Target, a SnoaL-like protein from Actinophytocola: MLDPIELADRYVAVWNEPSSEVRRATVGALWADDGMHFLQPPDEAAKAAERLSLVAVFQARGHDQLTARVERAYDEFVAPGTMTFRRHGDVARVHDVVRLGWEAVSGDAVVGWGTDVLLLDADGRIRADYQFIEA
Starting binder, a nanobody numbered sequentially along the chain: QVQLVESGGGLVQPRGSLRLSCAASGFTKSILFVSWYRQAPGKEREMVSTISMSLDATNYSDSVKGRFTISRDNAKNTVYLHMNSLKPEDTAVYYCNAITLFSSPWGQGTQVTVSS

Folding the sequences together gives this model.
Amino acid sequence: MLDPIELADRYVAVWNEPSSEVRRATVGALWADDGMHFLQPPDEAAKAAERLSLVAVFQARGHDQLTARVERAYDEFVAPGTMTFRRHGDVARVHDVVRLGWEAVSGDAVVGWGTDVLLLDADGRIRADYQFIEA
Amino acid sequence: QVQLVESGGGLVQPRGSLRLSCAASGFTKSILFVSWYRQAPGKEREMVSTISMSLDATNYSDSVKGRFTISRDNAKNTVYLHMNSLKPEDTAVYYCNAITLFSSPWGQGTQVTVSS
Repeated sequence: MLDPIELADRYVAVWNEPSSEVRRATVGALWADDGMHFLQPPDEAAKAAERLSLVAVFQARGHDQLTARVERAYDEFVAPGTMTFRRHGDVARVHDVVRLGWEAVSGDAVVGWGTDVLLLDADGRIRADYQFIEA
Repeated sequence: QVQLVESGGGLVQPRGSLRLSCAASGFTKSILFVSWYRQAPGKEREMVSTISMSLDATNYSDSVKGRFTISRDNAKNTVYLHMNSLKPEDTAVYYCNAITLFSSPWGQGTQVTVSS
């Protein structure tokens, strides 16, 4: 079972990984086979969805969808050179729950940050990841 | 990462028509919603119409429903506002706004003036 700090560092690293093959392999190593990722919708997206009588739900289930979710973030934010992600703050664990913080960095400037809450299965793999983008 | 440029504004007579364009550039696949807003002199900016980029679901404010239509052309990365049956009270600067995961960029606006 990974030390929580090592898990958090590997987790954040996958979002910066330029190799599609390594991203897929790392997703397979970190998430359970039926693992999930839930993204908190930004306020503006939730409001726009409500105007359309929709509920914004951003989720991925299983390694194929999880890999696609990670690749989309890499292609949108990291590949253009706009930003990279880094772990920030303490990593905390209570039973099978790990909480970690992260920052998005452009050059020397922090341009975003958030928190992930990881629920682990008995093998220490991520069964569910709740991602909060706080700015 | 996403930039928006509005065009198509101008002077038009009452009951006339105009088509506004909101051209997007940059990482346009990240855009979740596009909205048109307008701001008349001395008034607050108000929502006019919204389109979902994934579902093509649309919404309109009551003041424009039945007269305005929002649409998009993905090949051109452009969202349109087709304005018909224009009235003097439609006079405003029209802005487009995109909503992405990290940002909600705005265009600089295009002036629509409906003569009385």

Every structure and every effect on binding described here was computed; the effects are plausible, but none has been measured.

## Round 1: I99H

The swap I99H is predicted to be harmful, and by a wide margin. Ile99, in the binder's CDR3, had packed against Glu44 and Ala45 on a helix of the target. With His99 in its place, the model no longer settled on a placement that could be trusted. Perhaps a flat, polar ring was a poor stand-in for a compact, branched side chain here. The starting design remained the template.

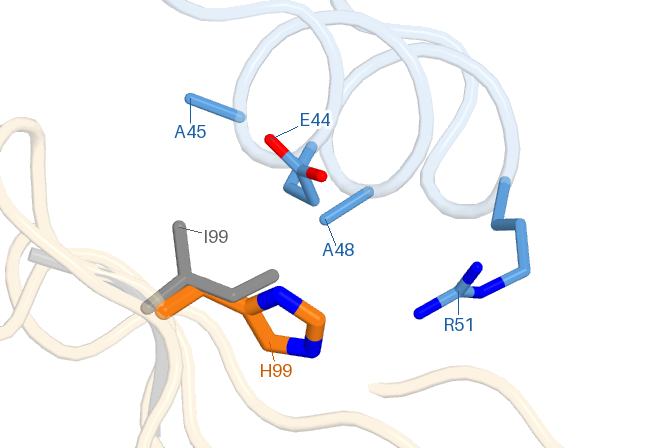
The I99H swap laid onto the earlier design's pose, with the old side chain in gray, the new one in orange and the target's Glu44, Ala45, Ala48 and Arg51 in blue. Throughout, dashed lines are the polar contacts of just the one model drawn; the text follows the consensus of the predictions, so the two can differ.

## Round 2: A57L/N59S

The pair A57L/N59S is predicted to be neutral, so the template stayed as it was. Both positions are in CDR2. Ala57 had touched the target's Leu52, and Leu57 reached Leu54 as well. Asn59 had packed on the target's Arg51 and hydrogen-bonded to its backbone; Ser59 kept the packing but lost the bond. Elsewhere, the binder's Phe33 let go of Ala45 and its Leu55 let go of Leu54. The extra greasy contact may simply have offset what was lost, though the two swaps were never separated.

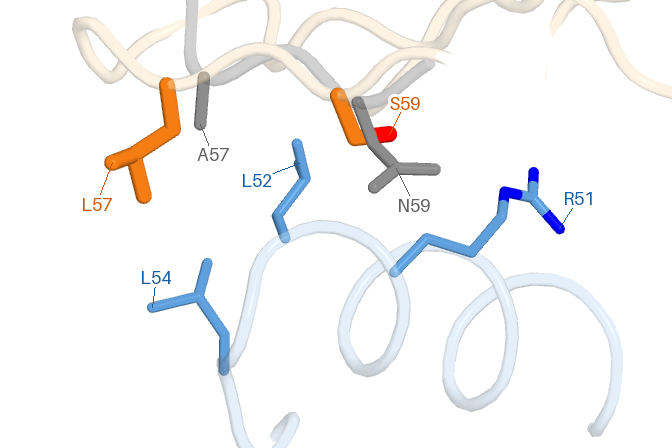
A57L/N59S beside the target's Arg51, Leu52 and Leu54.

## Round 3: F27G/F102L/S104R

The triple swap F27G/F102L/S104R ranked far lower than the template, which was kept. Phe27, in CDR1, had packed on the target's Asp75 and Glu76. Phe102, in CDR3, had lain against Phe77 and Ile133, while Ser104 made only glancing contact with Glu44. None of the three new residues could be placed with confidence. Losing two aromatic side chains at once may have cost more than a positive charge near Glu44 could repay, but the round cannot say which swap did the damage.

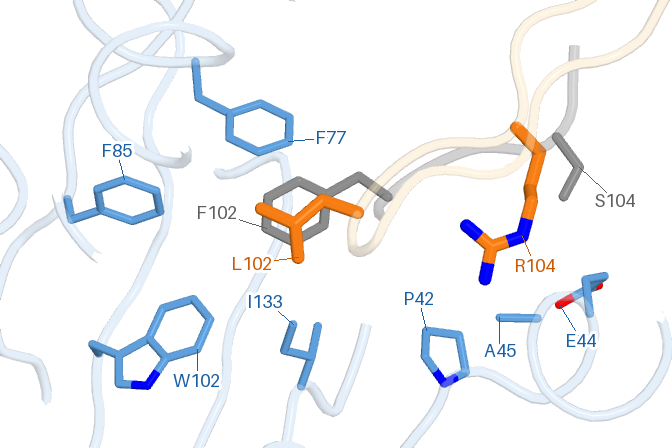
F102L and S104R, with the target's Pro42, Glu44, Ala45, Phe77, Phe85, Trp102 and Ile133.

## Round 4: S52N/I99L/L101N

With S52N/I99L/L101N, the modelled interface deteriorates severely, and the template was unchanged. In the template, the binder's Ser52 only brushed the target's Leu52, Ile99 packed on Glu44 and Ala45, and Leu101 packed on Leu39. After the swaps, no reliable arrangement emerged for any of them. Asn101 put a polar group where a greasy one had met Leu39, which may have contributed. Even the mild change from Ile to Leu at position 99 cannot be cleared, because all three came together.

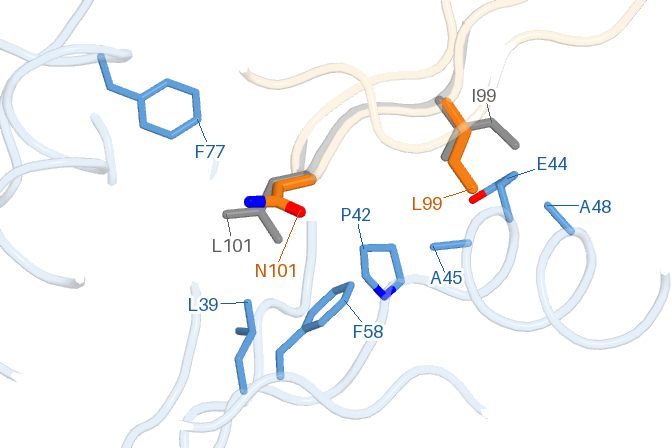
I99L and L101N laid onto the earlier design's pose, near the target's Leu39, Pro42, Glu44, Ala45, Ala48, Phe58 and Phe77.

## Round 5: F33I/L101I/F102V

The combination F33I/L101I/F102V underperforms in silico by a large margin, leaving the template in place. Phe33, in CDR1, had packed on a greasy patch of the target made up of Ala45, Ala48, Ala49 and Leu52. Leu101 had rested on Leu39, and Phe102 on Phe77 and Ile133. The model gave no dependable pose for the replacements. Two aromatic rings had given way to smaller side chains, which probably left less surface to pack, although no single swap can be blamed.

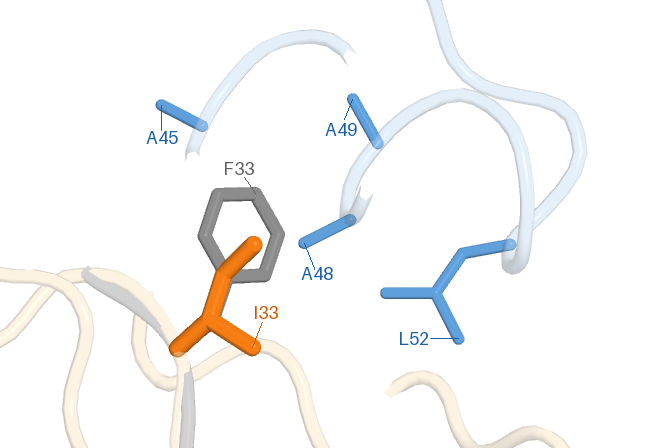
F33I laid onto the earlier design's pose, against the target's Ala45, Ala48, Ala49 and Leu52.

## Round 6: F33Y/S52G/F102W

F33Y/S52G/F102W is predicted to be strongly deleterious, and the template held. This time both aromatic positions stayed aromatic. Tyr33 replaced the Phe33 that had packed on the three alanines and Leu52, Trp102 replaced the Phe102 that had packed on Phe77 and Ile133, and Gly52 removed a side chain that had barely met the target. Again, the binding pose could not be trusted. One possible factor is the polar hydroxyl that Tyr33 brought to a greasy patch, but the three effects remain tangled.

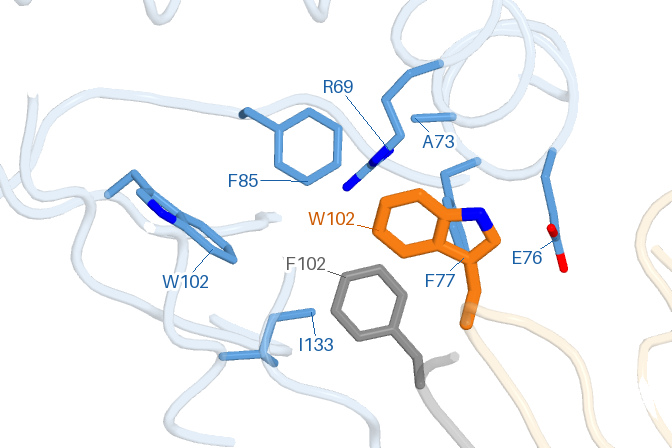
F102W, with the target's Arg69, Ala73, Glu76, Phe77, Phe85, Trp102 and Ile133.

## Round 7: L101E

The single swap L101E is predicted to be beneficial, and the design carrying it became the new template. Leu101 had packed only on the target's Leu39. Glu101 kept that contact, added Phe58 and Arg72, and formed salt bridges with Arg69 and Arg72. The likely reason is charge: an acidic side chain suits a spot flanked by two arginines.

Other contacts shifted too. Thr100 gained a hydrogen bond to Glu76, the backbones of Gln1 and Glu76 paired, and Phe33 exchanged Ala45 for Leu54. Ala57 lost its packing on Leu52.

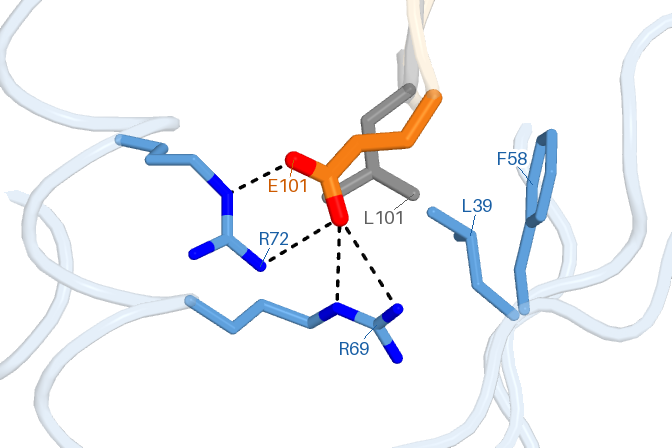
L101E, with the old binder laid onto the new pose, near the target's Leu39, Phe58, Arg69 and Arg72.

## Round 8: K29V

K29V outperforms the template in silico and took its place. In the starting design, the backbone of Lys29, in CDR1, had hydrogen-bonded to the target's Arg72, but in the round 7 template the residue had no steady contact. Val29 packed on Arg72. Removing a positive charge close to an arginine probably helped.

There were side effects in both directions. Ala57 regained Leu52, Phe102 added Glu76 and Ser104 added Glu44, while Phe27 lost Asp75 and Glu76, and Gln1 lost its backbone pairing.

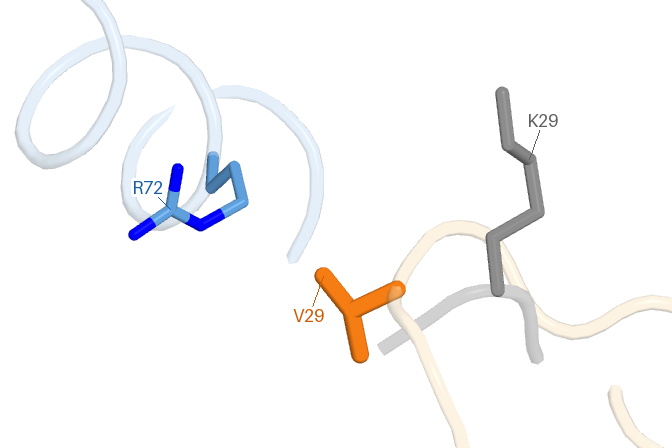
K29V beside the target's Arg72.

## Round 9: A57I/F102W

The pair A57I/F102W ranks lower than the template, which was retained. Ile57 held on to the target's Leu52 and added Leu54, and Phe33 also picked up Leu54. Phe102 had packed on Arg72, Ala73, Glu76 and Phe77; Trp102 gave up Glu76 and gained Leu39. On a simple tally, contacts were not lacking, so the list alone does not explain the drop. The bulk of Trp102 may have been poorly accommodated, but this round does not isolate it.

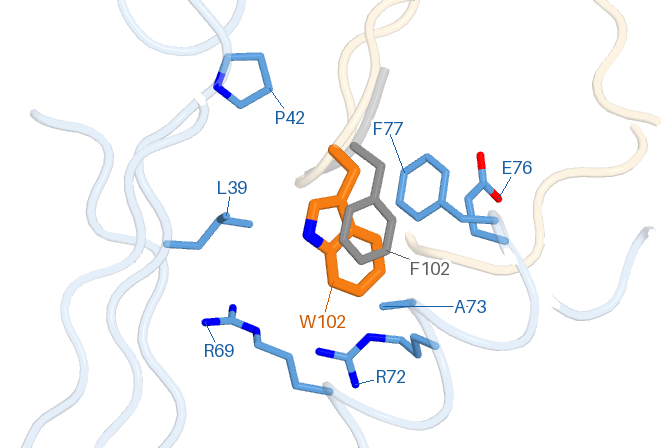
F102W as modelled alongside A57I, with the target's Leu39, Pro42, Arg69, Arg72, Ala73, Glu76 and Phe77.

## Round 10: F102W

On its own, F102W is again predicted to be harmful, and the template did not change. Trp102 kept Ala73 and Phe77 and gained Leu39 and Arg69, but lost the Arg72 and Glu76 contacts that Phe102 had made. This round isolates the swap: Trp102 is unfavorable in this template without any help from Ile57. Its larger ring system is the simplest explanation, since both residues are aromatic. Whether Ile57 added to the fall in round 9 remains open.

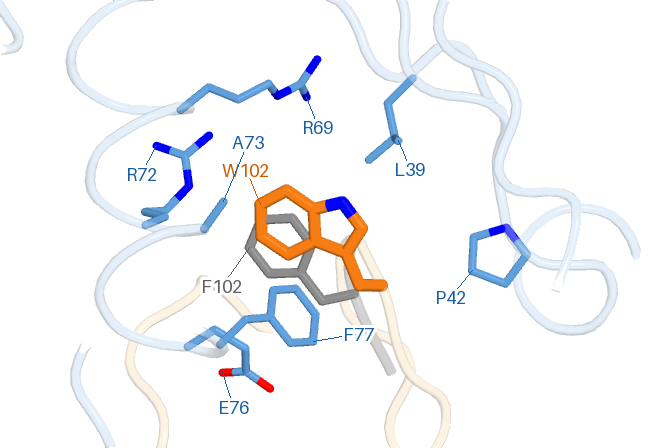
F102W as a lone swap, near the target's Leu39, Pro42, Arg69, Arg72, Ala73, Glu76 and Phe77.

## Round 11: D56P

D56P is predicted to be deleterious, so the template was carried on unchanged. Asp56, in CDR2, had no steady contact with the target, and neither did Pro56. The contacts therefore offer no explanation. Proline does restrict the backbone, so it may have disturbed the shape of the loop, whose neighbors do meet the target.

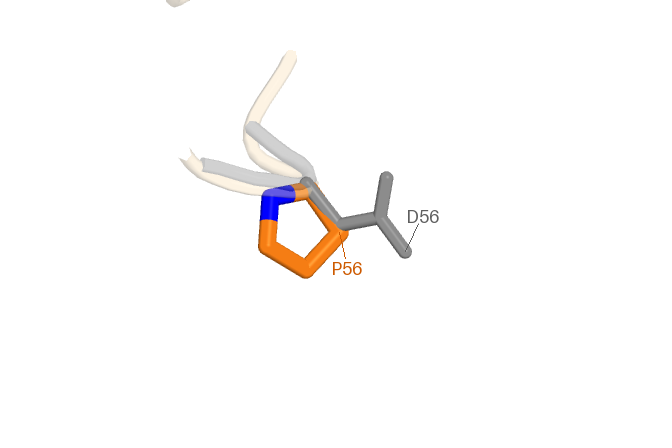
D56P, with no target residue close enough to be drawn.

## Round 12: F33W/I51T

With F33W/I51T the modelled interface deteriorates, and the template stood. Phe33 had packed on the target's Ala48, Ala49 and Leu52. Trp33 kept Ala48 and gained Ala45 and Phe58, but lost the other two. Ile51 had just grazed Leu52, and Thr51 had no steady contact at all.

Tyr37 gained hydrogen bonds to Glu44 and Arg51, and Thr50 packed on Ala48, yet Leu55 lost Leu54. Trp33 may have been too large for this patch, though the share owed to Thr51 is unknown.

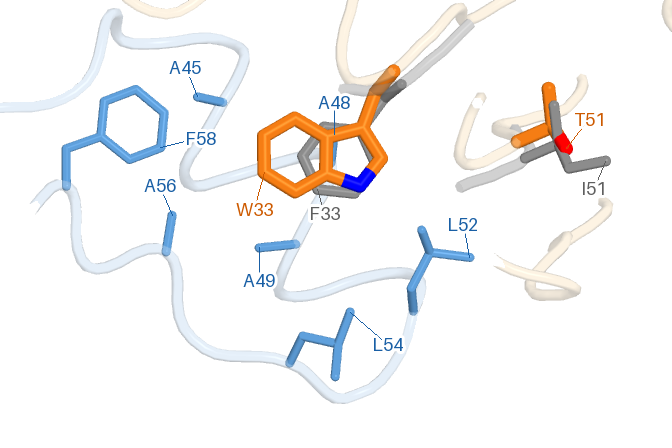
F33W/I51T, with the target's Ala45, Ala48, Ala49, Leu52, Leu54, Ala56 and Phe58.

## Round 13: S52D/I99T

S52D/I99T is predicted to be helpful, and the pair entered the template. Thr99 still packed on Glu44 and Ala45, as Ile99 had. Asp52 made only fleeting contact with the target's Leu52 and Leu54. The clearer gains lay elsewhere: Tyr37 packed on Glu44 and hydrogen-bonded to it, and Phe33 added Leu54, while Leu55 lost Leu54. A smaller, more polar side chain may sit more comfortably beside Glu44, but the credit cannot be divided between the two swaps.

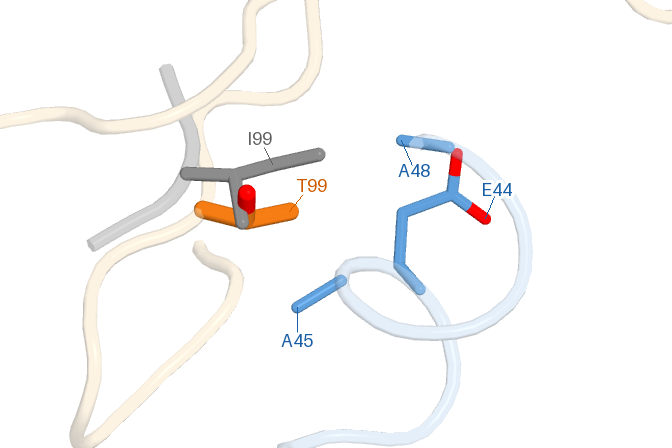
I99T beside the target's Glu44, Ala45 and Ala48.

## Round 14: F102T

F102T ranks far lower, and the template was left alone. Phe102 had by now packed on Leu39, Arg72, Ala73, Glu76 and Phe77 of the target. With Thr102, the model lost confidence in the whole arrangement. A small, polar side chain probably cannot replace the broad greasy surface of a phenylalanine, and here no other swap clouds the comparison.

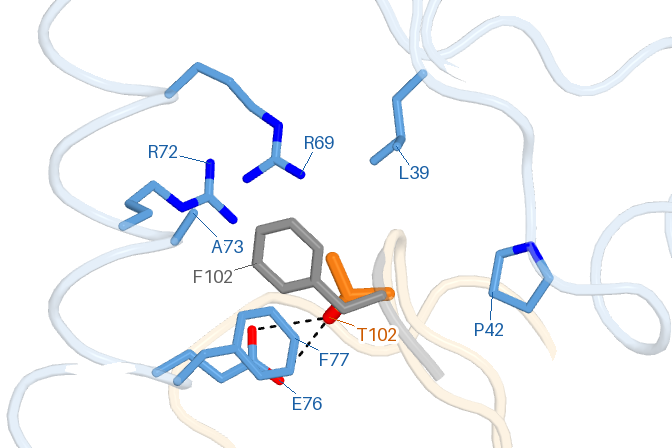
F102T, with the target's Leu39, Pro42, Arg69, Arg72, Ala73, Glu76 and Phe77.

## Round 15: D52S/A57S/S103K

The triple swap D52S/A57S/S103K is predicted to be beneficial and became the template. Ser103 had barely grazed the target's Pro42; Lys103 packed on Glu76 and Phe77 and formed a salt bridge with Glu76. Ser57 packed on Leu52, which Ala57 had only skimmed. Ser52, a return to the starting residue, kept a slight contact with Leu52, and Leu55 recovered Leu54. The pairing of opposite charges at Lys103 is the most evident gain, but the round does not prove that it drove the result.

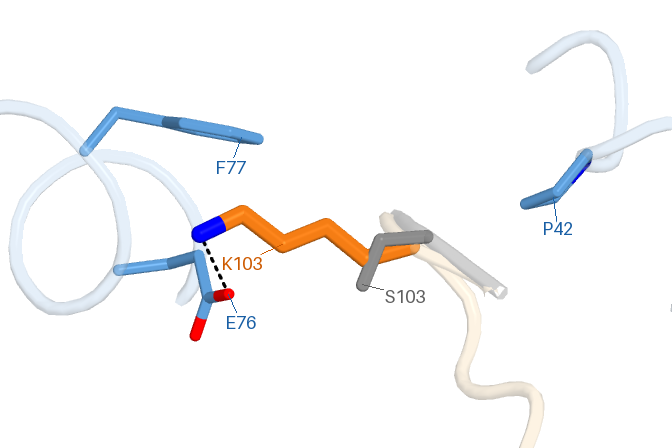
S103K, with the target's Pro42, Glu76 and Phe77.

## The final design

The round 15 design ranked best overall, far above the start in the predictions. It differs from the starting binder by K29V, I99T, L101E, A57S and S103K.

Final binder: QVQLVESGGGLVQPRGSLRLSCAASGFTVSILFVSWYRQAPGKEREMVSTISMSLDSTNYSDSVKGRFTISRDNAKNTVYLHMNSLKPEDTAVYYCNATTEFKSPWGQGTQVTVSS

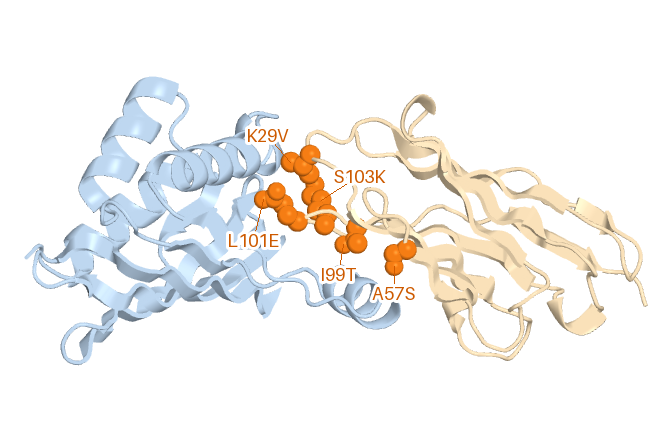
The whole final complex, with the target in pale blue, the binder in pale orange and the side chains that differ from the start as orange spheres.

## What this target wants from a binder

The predictions favor a greasy core edged with matched charges. Position 102 needs Phe: Trp and Thr each ranked lower alone, and Leu and Val appeared only in failing combinations. Position 33 also seems to want Phe against the target's alanines and Leu52, although Ile, Tyr and Trp were all tested alongside other swaps.

Around that core, charge matters. Glu101 suits Arg69 and Arg72, and had the benefit of being tested alone. Val29 is favored over Lys near Arg72. Lys103 facing Glu76 looks promising, but arrived with two other swaps.

Position 99 appears to prefer something compact. His was harmful alone, Leu failed in company, and Thr did well in company. At position 57, Ser is part of the best design, while larger greasy residues brought no clear gain, again only in combinations. Pro56 is best avoided, even though position 56 does not touch the target.

Finally, the final model keeps polar contacts from Ser35, Tyr37, Thr50 and Asn59 to the target's Arg51, with Tyr37 also bonding to Glu44. Of these four, only Asn59 was ever changed, in a neutral pair, so preserving them is a sensible default rather than a tested rule.